The target is a mitochondrial glutaredoxin-5 protein from Perkinsus. Its binding site is mostly helical, combining hydrophobic patches with polar and charged side chains. The binder is a nanobody, numbered sequentially rather than by an antibody scheme. All structures and binding changes here are computed predictions, not laboratory observations.

Target sequence: MITRLTSARFASTFVNAIKEQNASYTKKALKCYEESKEEVDRKLDPVFNSSPLVLFMEGTVDAPKGQLSLNVVKMLTEVQAAPLVTVDVTEHPAIAGYTVAKSGSETTPHLYYNGNFYGDHDRVLSKYKNGDLRKIGTNKRSEGAFAGELPIGMY

Starting nanobody: QVQLQESGGGLVQPGGSLRLSCAASGRISSDDFMSWFRQAPGKEREFVAVALWEFGITFYADSVQGRFTVSRDDAKNTVYLQMNSLKPEDTAVYYCAIGDIFSESGDYDYWGQGTQVTVSS

Predicted starting complex, target first:
């Protein structure tokens, strides 16, 4: 007889599977951010003006570090989400702390759409499964009324 | 209704390899996750690996990452757990389970009966 077991501990979300391992690092990252908040905000806040899509991740698109970041890159590639700007949180704990504080989510990667927190890995995966993630890949170039700027060849 | 049947367990030397199979009878939703769990004597069941059924989104417990790999054979409606570089600590009964982890219950709907893996010199 195989029955439902303690689902709270083994509920099968990818974020929960990592959360306990990373709790100490998250605390350090937030502390590092808070100690340098003004400088970090000054450097990272403008990044959200550079693309509708900003991904704070471990590593780079070409070389993701860690399973959750790899999965998000796969999902974004599949839905052809572009242009994508990425920030490698492994470069400094203060960068990880910045996005943890900004999103309220403890576990990177973090996807932002139009400057707003879209989701962590599990939310992105949920949106991928239900088809909603494709909306950021297919509609972003056709959003809103023409604003007077010419399309530049970045398709 | 889905029924799951694990196979491929057995006795293996440390450093060896085994491939577990989980054959599903019935329809599997593309939205379902398949997971492997294991339970050693006297211990709580622990997570080993999870994959989204139709897509290469996977996640492995830290203790097995780099050594274990999940794969699928669509023609046989079968999922595999390739276990390499086996250690005595991997000794357990291995279970496969399938379900939608984002449903309200957050649990797997279907479980196999388990297959014993023993790693001993």
């Amino acid at each position: 007889m195989i029955t439902r077991l303690t689902s709270a501990r083994f509920a099968s979300t990818f974020v929960n599977a990592i959360k306990e391992q990373n709790a100490s690092y998250t605390k350090k990252a937030l502390k590092c951010y808070e100690e340098s908040k003004e400088e970090v905000d000054r450097k990272l806040d403008p990044v959200f003006n550079s693309s509708p899509l900003v991904l704070f991740m471990e590593g780079t698109v070409d070389a993701p570090k860690g399973q959750l970041s790899l999965n998000v890159v796969k999902m974004l590639t599949e839905v052809q989400a572009a242009p994508l700007v990425t920030v490698d949180v492994t470069e400094h704990p203060a960068i990880a702390g910045y996005t943890v504080a900004k999103s309220g989510s403890e576990t990177t990667p973090h996807l932002y759409y139009n400057g707003n927190f879209y989701g962590d890995h599990d939310r992105v995966l949920s949106k991928y499964k239900n088809g909603d993630l494709r909306k950021i890949g297919t509609n972003k170039r056709s959003e809103g009324a023409f604003a007077g700027e010419l399309p530049i060849g970045m398709y | 209704q889905v029924q799951l049947q694990e196979s491929g367990g057995g006795l293996v030397q440390p450093g060896g390899s085994l491939r577990l199979s989980c054959a599903a009878s019935g329809r599997i939703s593309s939205d379902d996750f398949m997971s492997w769990f294991r339970q050693a004597p006297g211990k709580e069941r622990e997570f080993v690996a999870v994959a989204l059924w139709e897509f290469g989104i996977t996640f492995y417990a830290d203790s097995v990452q780099g050594r274990f790999t999940v794969s699928r054979d669509d023609a046989k409606n079968t999922v595999y757990l390739q276990m390499n570089s086996l250690k005595p600590e991997d000794t357990a009964v291995y279970y496969c389970a399938i379900g939608d982890i984002f449903s309200e219950s957050g649990d797997y709907d279907y479980w196999g009966q388990g297959t014993q893996v023993t790693v001993s010199s």

Each candidate mutates the template, meaning the best nanobody so far. Mutated residues always belong to the nanobody.

## Positions 59 and 102

Q: This candidate changes phenylalanine 59 to tryptophan and phenylalanine 102 to leucine. Phe59, in CDR2, rests against the target's Phe14, Ala17, Ile18, Gln67 and Leu68. Phe102, in CDR3, meets its Asp122, Leu125, Ser126 and Lys129. Would the pair tighten or loosen the predicted grip?

A: Loosen it greatly, leaving no reliable binding arrangement. Tryptophan may crowd its niche, or leucine may cover too little surface; the effects cannot be separated.

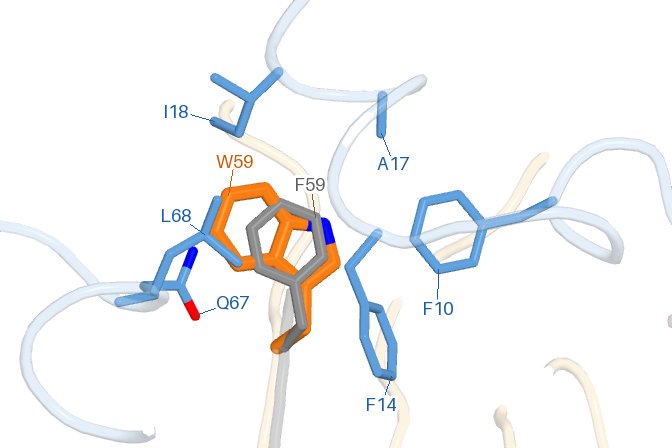
Phenylalanine 59 to tryptophan (old side chain gray, new orange), with target residues including Phe14, Ile18 and Leu68 in blue. The close-ups each come from a single predicted structure, whose polar contacts are dashed; the text goes by what most predictions agree on, which may be fewer bonds.

## Position 107

Q: Asp107, in CDR3, forms a salt bridge with the target's Arg4. Up, down or flat: how does aspartate 107 to proline affect predicted binding?

A: Sharply down, with no dependable placement. Proline removes the charge and constrains the backbone, and either could matter.

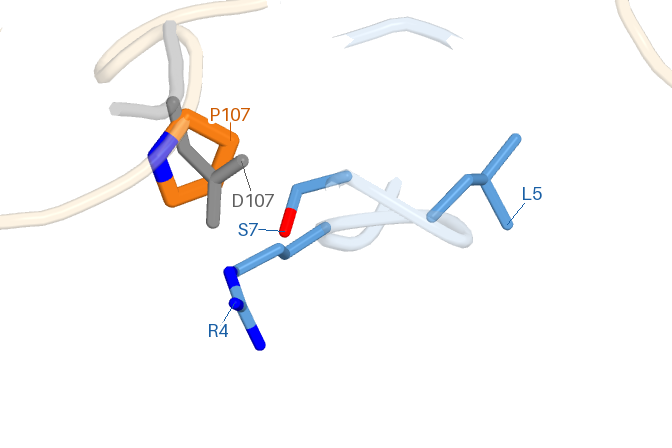
Aspartate 107 to proline, with target Arg4, Leu5 and Ser7.

## Positions 55 and 56

Q: In CDR2, Phe55 leans on the target's Glu78 and Tyr128, and Gly56 makes a backbone hydrogen bond to its Lys74. Would one anticipate a drop in predicted binding from phenylalanine 55 to glycine plus glycine 56 to arginine?

A: Yes, much weaker binding is predicted, and the complex becomes uncertain. Losing the ring and placing a positive charge near Lys74 are both plausible causes.

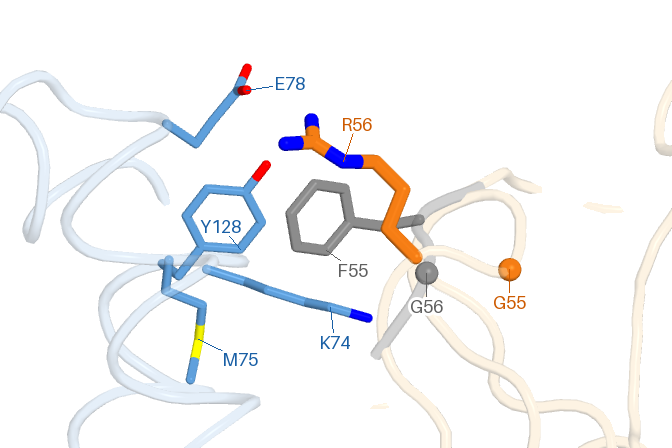
Phenylalanine 55 to glycine and glycine 56 to arginine, with target Lys74, Met75, Glu78 and Tyr128.

## Positions 58 and 101

Q: Thr58, in CDR2, has a backbone hydrogen bond with the target's Asn71, while Ile101, in CDR3, touches its Ser12. Would threonine 58 to glutamine with isoleucine 101 to serine tighten or loosen the modelled grip?

A: Loosen it severely; no convincing fit emerges. Glutamine might disturb the backbone near Asn71, but neither mutation is isolated here.

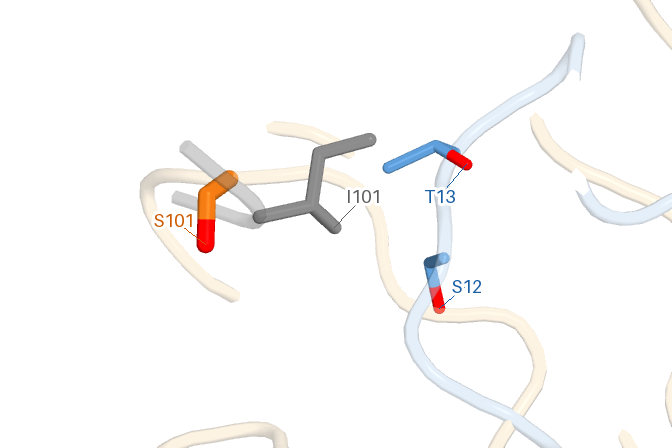
Isoleucine 101 to serine, with target Ser12 and Thr13.

## Position 101

Q: Ile101 lies against the target's Ser12. Up, down or flat: what does isoleucine 101 to leucine do to computed binding?

A: Flat, so the template stays. Leucine touches the target's Ala11 instead, apparently exchanging one modest contact for another.

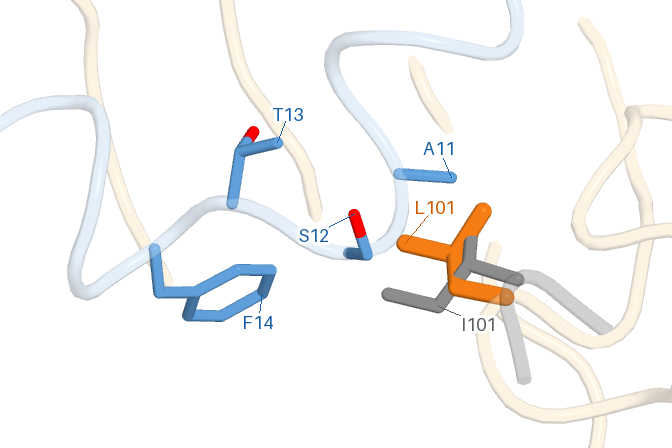
Isoleucine 101 to leucine, with target Ala11 through Phe14.

## Position 100

Q: Asp100, in CDR3, forms a salt bridge with the target's Lys129. Would one expect aspartate 100 to isoleucine to bind less well than the template?

A: Yes, far weaker binding is expected, with no settled orientation. A hydrocarbon side chain cannot balance the lysine's charge, which probably contributes.

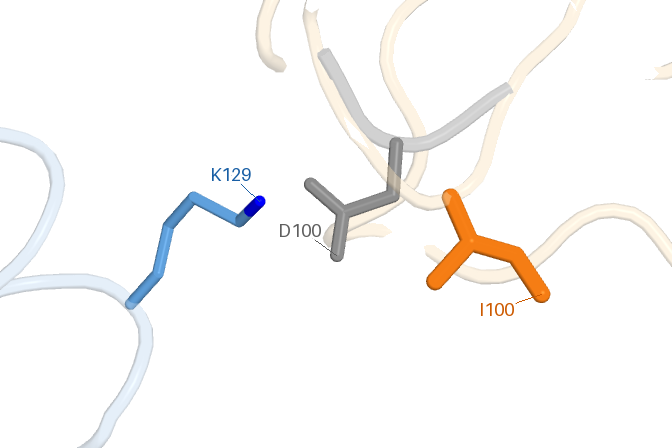
Aspartate 100 to isoleucine, with target Lys129.

## Position 59

Q: Phe59 nestles among the target's Phe14, Ala17, Ile18, Gln67 and Leu68. Would phenylalanine 59 to serine tighten or loosen the predicted grip?

A: Loosen it drastically, and the nanobody finds no clear seat. Small, polar serine presumably leaves this largely hydrophobic niche unfilled.

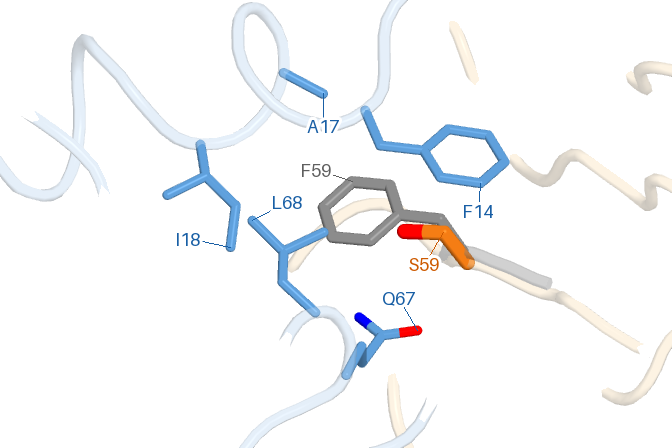
Phenylalanine 59 to serine, with target Phe14, Ala17, Ile18, Gln67 and Leu68.

## Positions 56 and 59

Q: Gly56 hydrogen-bonds to the target's Lys74, and Phe59 fills the niche beside its Phe14. Up, down or flat: where do glycine 56 to arginine and phenylalanine 59 to glycine send predicted binding?

A: Far down, without a trustworthy complex. Given the serine result, losing the ring could suffice, so the arginine's share is unknown.

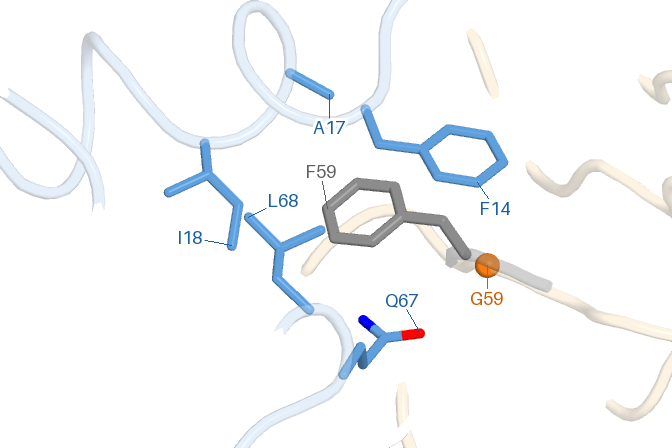
Phenylalanine 59 to glycine, with target Phe14, Ala17, Ile18, Gln67 and Leu68.

## Positions 55 and 107

Q: Phe55 contacts the target's Glu78 and Tyr128, and Asp107 pairs with its Arg4. Would one anticipate a drop in modelled binding from phenylalanine 55 to proline with aspartate 107 to arginine?

A: Yes, far weaker binding is predicted, with the placement unresolved. Arginine may repel Arg4, while proline removes an aromatic contact and may distort CDR2.

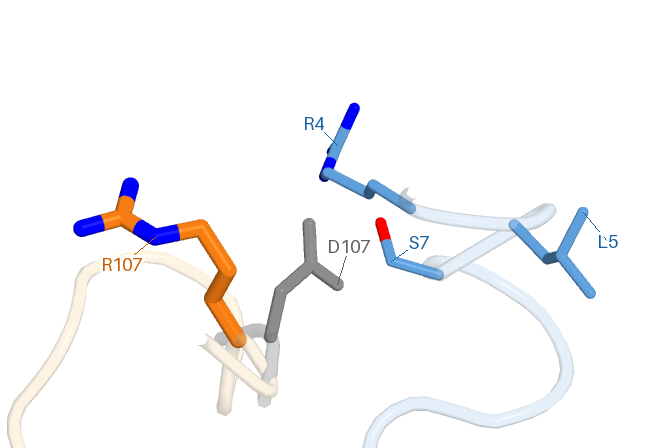
Aspartate 107 to arginine, with target Arg4, Leu5 and Ser7.

## Position 100 again

Q: Asp100 pairs with the target's Lys129. Would aspartate 100 to glutamate tighten or loosen the modelled grip?

A: Tighten it, and this candidate becomes the template. The nanobody shifts, and a backbone hydrogen bond with Lys129 replaces the salt bridge. Its Phe102 gains the target's Thr13 and Phe14 and leaves Asp122, while its Arg45 and Ile57 lose the target's Leu5 and Leu125, respectively. Keeping the charge on a longer side chain may allow a better seating.

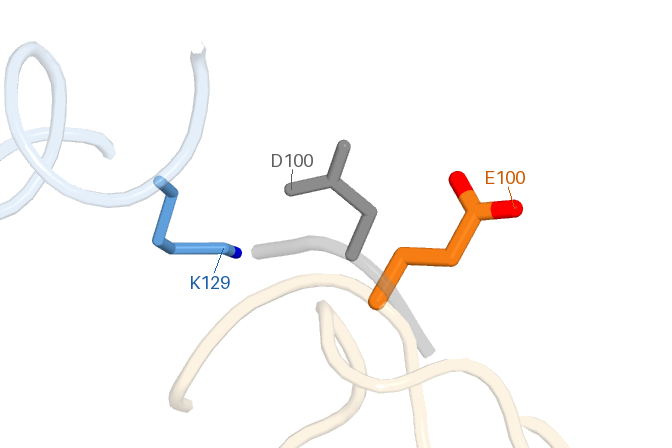
Aspartate 100 to glutamate, with target Lys129.

## Positions 101 and 104

Q: In the new template's CDR3, Ile101 has no lasting target contact, and Glu104 touches the target's Ala17. Up, down or flat: how do isoleucine 101 to glycine and glutamate 104 to proline affect predicted binding?

A: Up, and both mutations are carried forward. Gly101 only grazes the target's Phe10, and Pro104 makes no consistent contact. However, the nanobody's Glu100 and Ser103 now reach Phe10, and its Ile57 regains the target's Leu125. Flexible glycine and rigid proline may reshape the loop to position their neighbors, though neither can be credited alone.

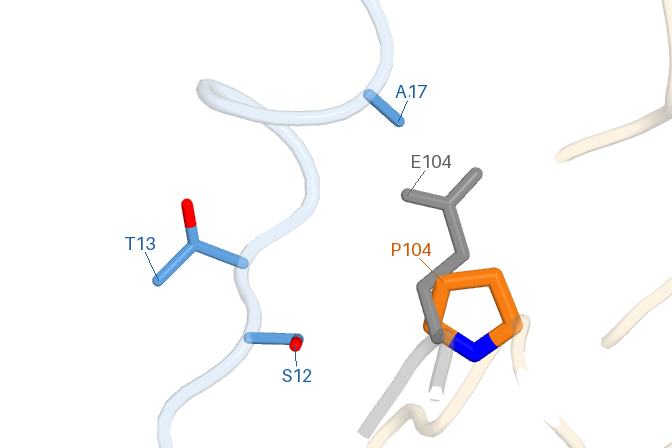
Glutamate 104 to proline, with target Ser12, Thr13 and Ala17.

## Position 57

Q: Ile57, in CDR2, sits against the target's Asn71, Met75 and Leu125. Would one expect isoleucine 57 to serine to bind less well than the template?

A: Yes, much poorer binding is expected, with no credible fit. Serine probably lacks the nonpolar bulk to span Met75 and Leu125.

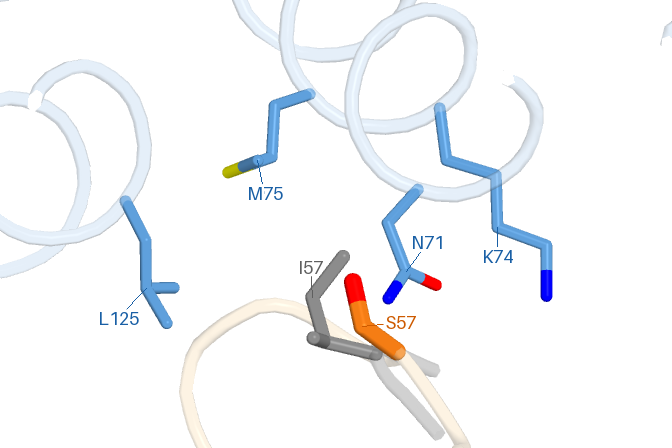
Isoleucine 57 to serine, with target Asn71, Lys74, Met75 and Leu125.

## Positions 52 and 107

Q: Leu52, in CDR2, brushes the target's Leu125, Tyr128 and Lys129. Asp107 now lies against its Arg9, with a salt bridge and a backbone hydrogen bond. Would leucine 52 to isoleucine with aspartate 107 to arginine tighten or loosen the predicted grip?

A: Loosen it greatly, leaving the arrangement in doubt. Repulsion from Arg9 is the likelier cause, but isoleucine's different branching cannot be excluded.

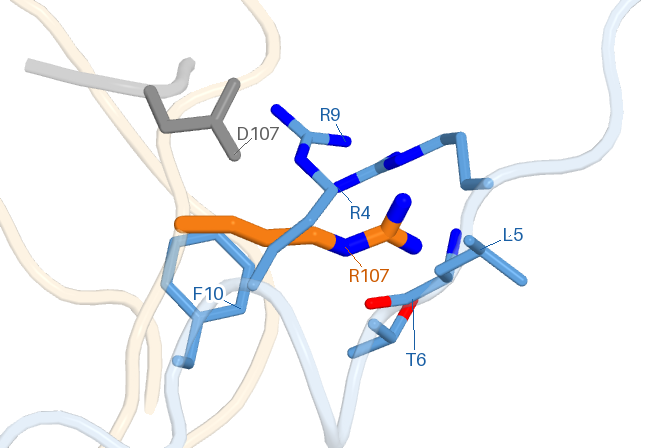
Aspartate 107 to arginine, with target residues including Arg4, Arg9 and Phe10.

## Returning to position 100

Q: Glu100 touches the target's Thr6 and Phe10 and shares a backbone hydrogen bond with its Lys129. Up, down or flat: how does glutamate 100 to phenylalanine affect computed binding?

A: Steeply down, with no reliable orientation. A ring might seem suited to Phe10, but its bulk or lack of charge apparently outweighs any benefit.

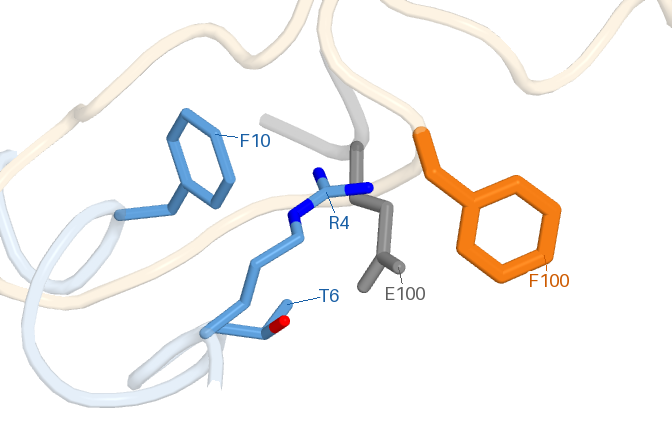
Glutamate 100 to phenylalanine, with target Arg4, Thr6 and Phe10.

## An amide at position 100

Q: With Glu100 contacting the target's Thr6, Phe10 and Lys129, would one anticipate a drop in computed binding from glutamate 100 to glutamine?

A: Yes, far weaker binding is predicted, and no well-defined complex appears. Glutamine is nearly the same shape but neutral, suggesting that the negative charge matters even without a salt bridge to the target.

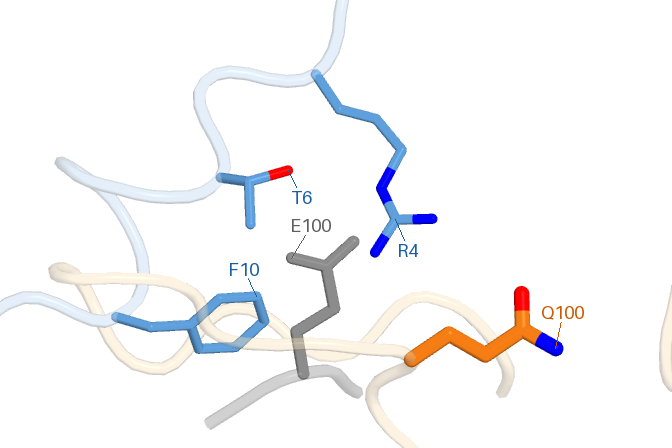
Glutamate 100 to glutamine, with target Arg4, Thr6 and Phe10.

## Position 31

Q: Asp31, in CDR1, rests against the target's Lys129 and has a backbone hydrogen bond with it. Would aspartate 31 to tyrosine tighten or loosen the modelled grip?

A: Loosen it severely, with no dependable seating. Tyrosine may crowd the lysine, and it removes a nearby negative charge.

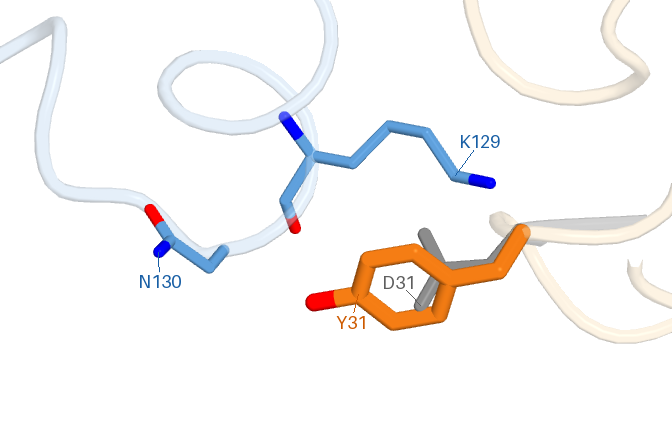
Aspartate 31 to tyrosine, with target Lys129 and Asn130.

## Position 107 again

Q: Asp107 holds the target's Arg9 through a salt bridge and a backbone hydrogen bond. Up, down or flat: how does aspartate 107 to glutamate affect predicted binding?

A: Far down. The nanobody shifts, and Glu107 keeps no steady contact. Its Ile57, Tyr60 and Glu100 also lose their packing against the target's Leu125, Gln67 and Phe10, respectively. Since the charge is unchanged, side-chain length appears to matter here too.

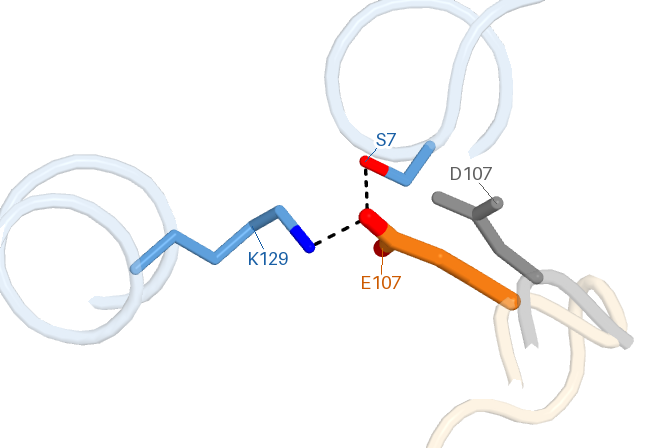
Aspartate 107 to glutamate, with target Ser7 and Lys129.

## Position 58

Q: Thr58 has a backbone hydrogen bond with the target's Asn71. Would one expect threonine 58 to glutamate to bind less well than the template?

A: Yes, much weaker binding is expected, with no convincing placement. A backbone bond alone does not explain this. Compact, branched threonine may support the local shape better than either glutamate or glutamine.

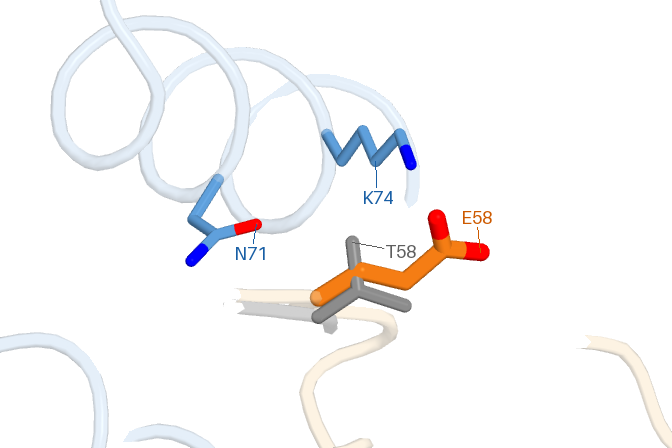
Threonine 58 to glutamate, with target Asn71 and Lys74.

## What the predictions favor

The best design combines aspartate 100 to glutamate, isoleucine 101 to glycine and glutamate 104 to proline. It is predicted to bind far better than the starting nanobody, with a confidently modelled interface.

Final nanobody: QVQLQESGGGLVQPGGSLRLSCAASGRISSDDFMSWFRQAPGKEREFVAVALWEFGITFYADSVQGRFTVSRDDAKNTVYLQMNSLKPEDTAVYYCAIGEGFSPSGDYDYWGQGTQVTVSS

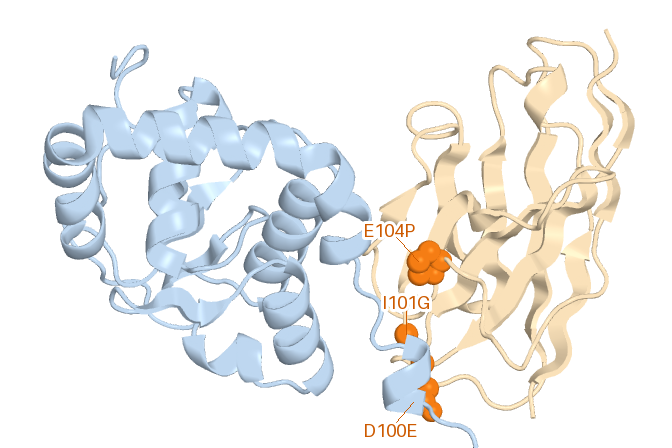
The final complex, with the target pale blue, the nanobody pale orange and the mutated side chains as orange spheres.

The predictions favor hydrophobic side chains in CDR2: phenylalanine at 59 for the target's niche around Phe14, Ile18 and Leu68, and isoleucine at 57 for its Met75 and Leu125. Threonine is preferred at 58, between them. The nanobody's Phe55, Gly56 and Phe102 also contact the target and seem worth keeping, although they are only mutated in pairs.

Near the target's basic residues, the predictions favor acids of a particular length: aspartate at 107 for Arg9, glutamate at 100 for Lys129 and nearby Phe10, and aspartate over tyrosine at 31. Glycine 101 and proline 104 are favored together, probably for loop shape. The changes to avoid are small polar residues at 57 or 59, loss of negative charge at 31, 100 or 107, and longer side chains at 58 or 107.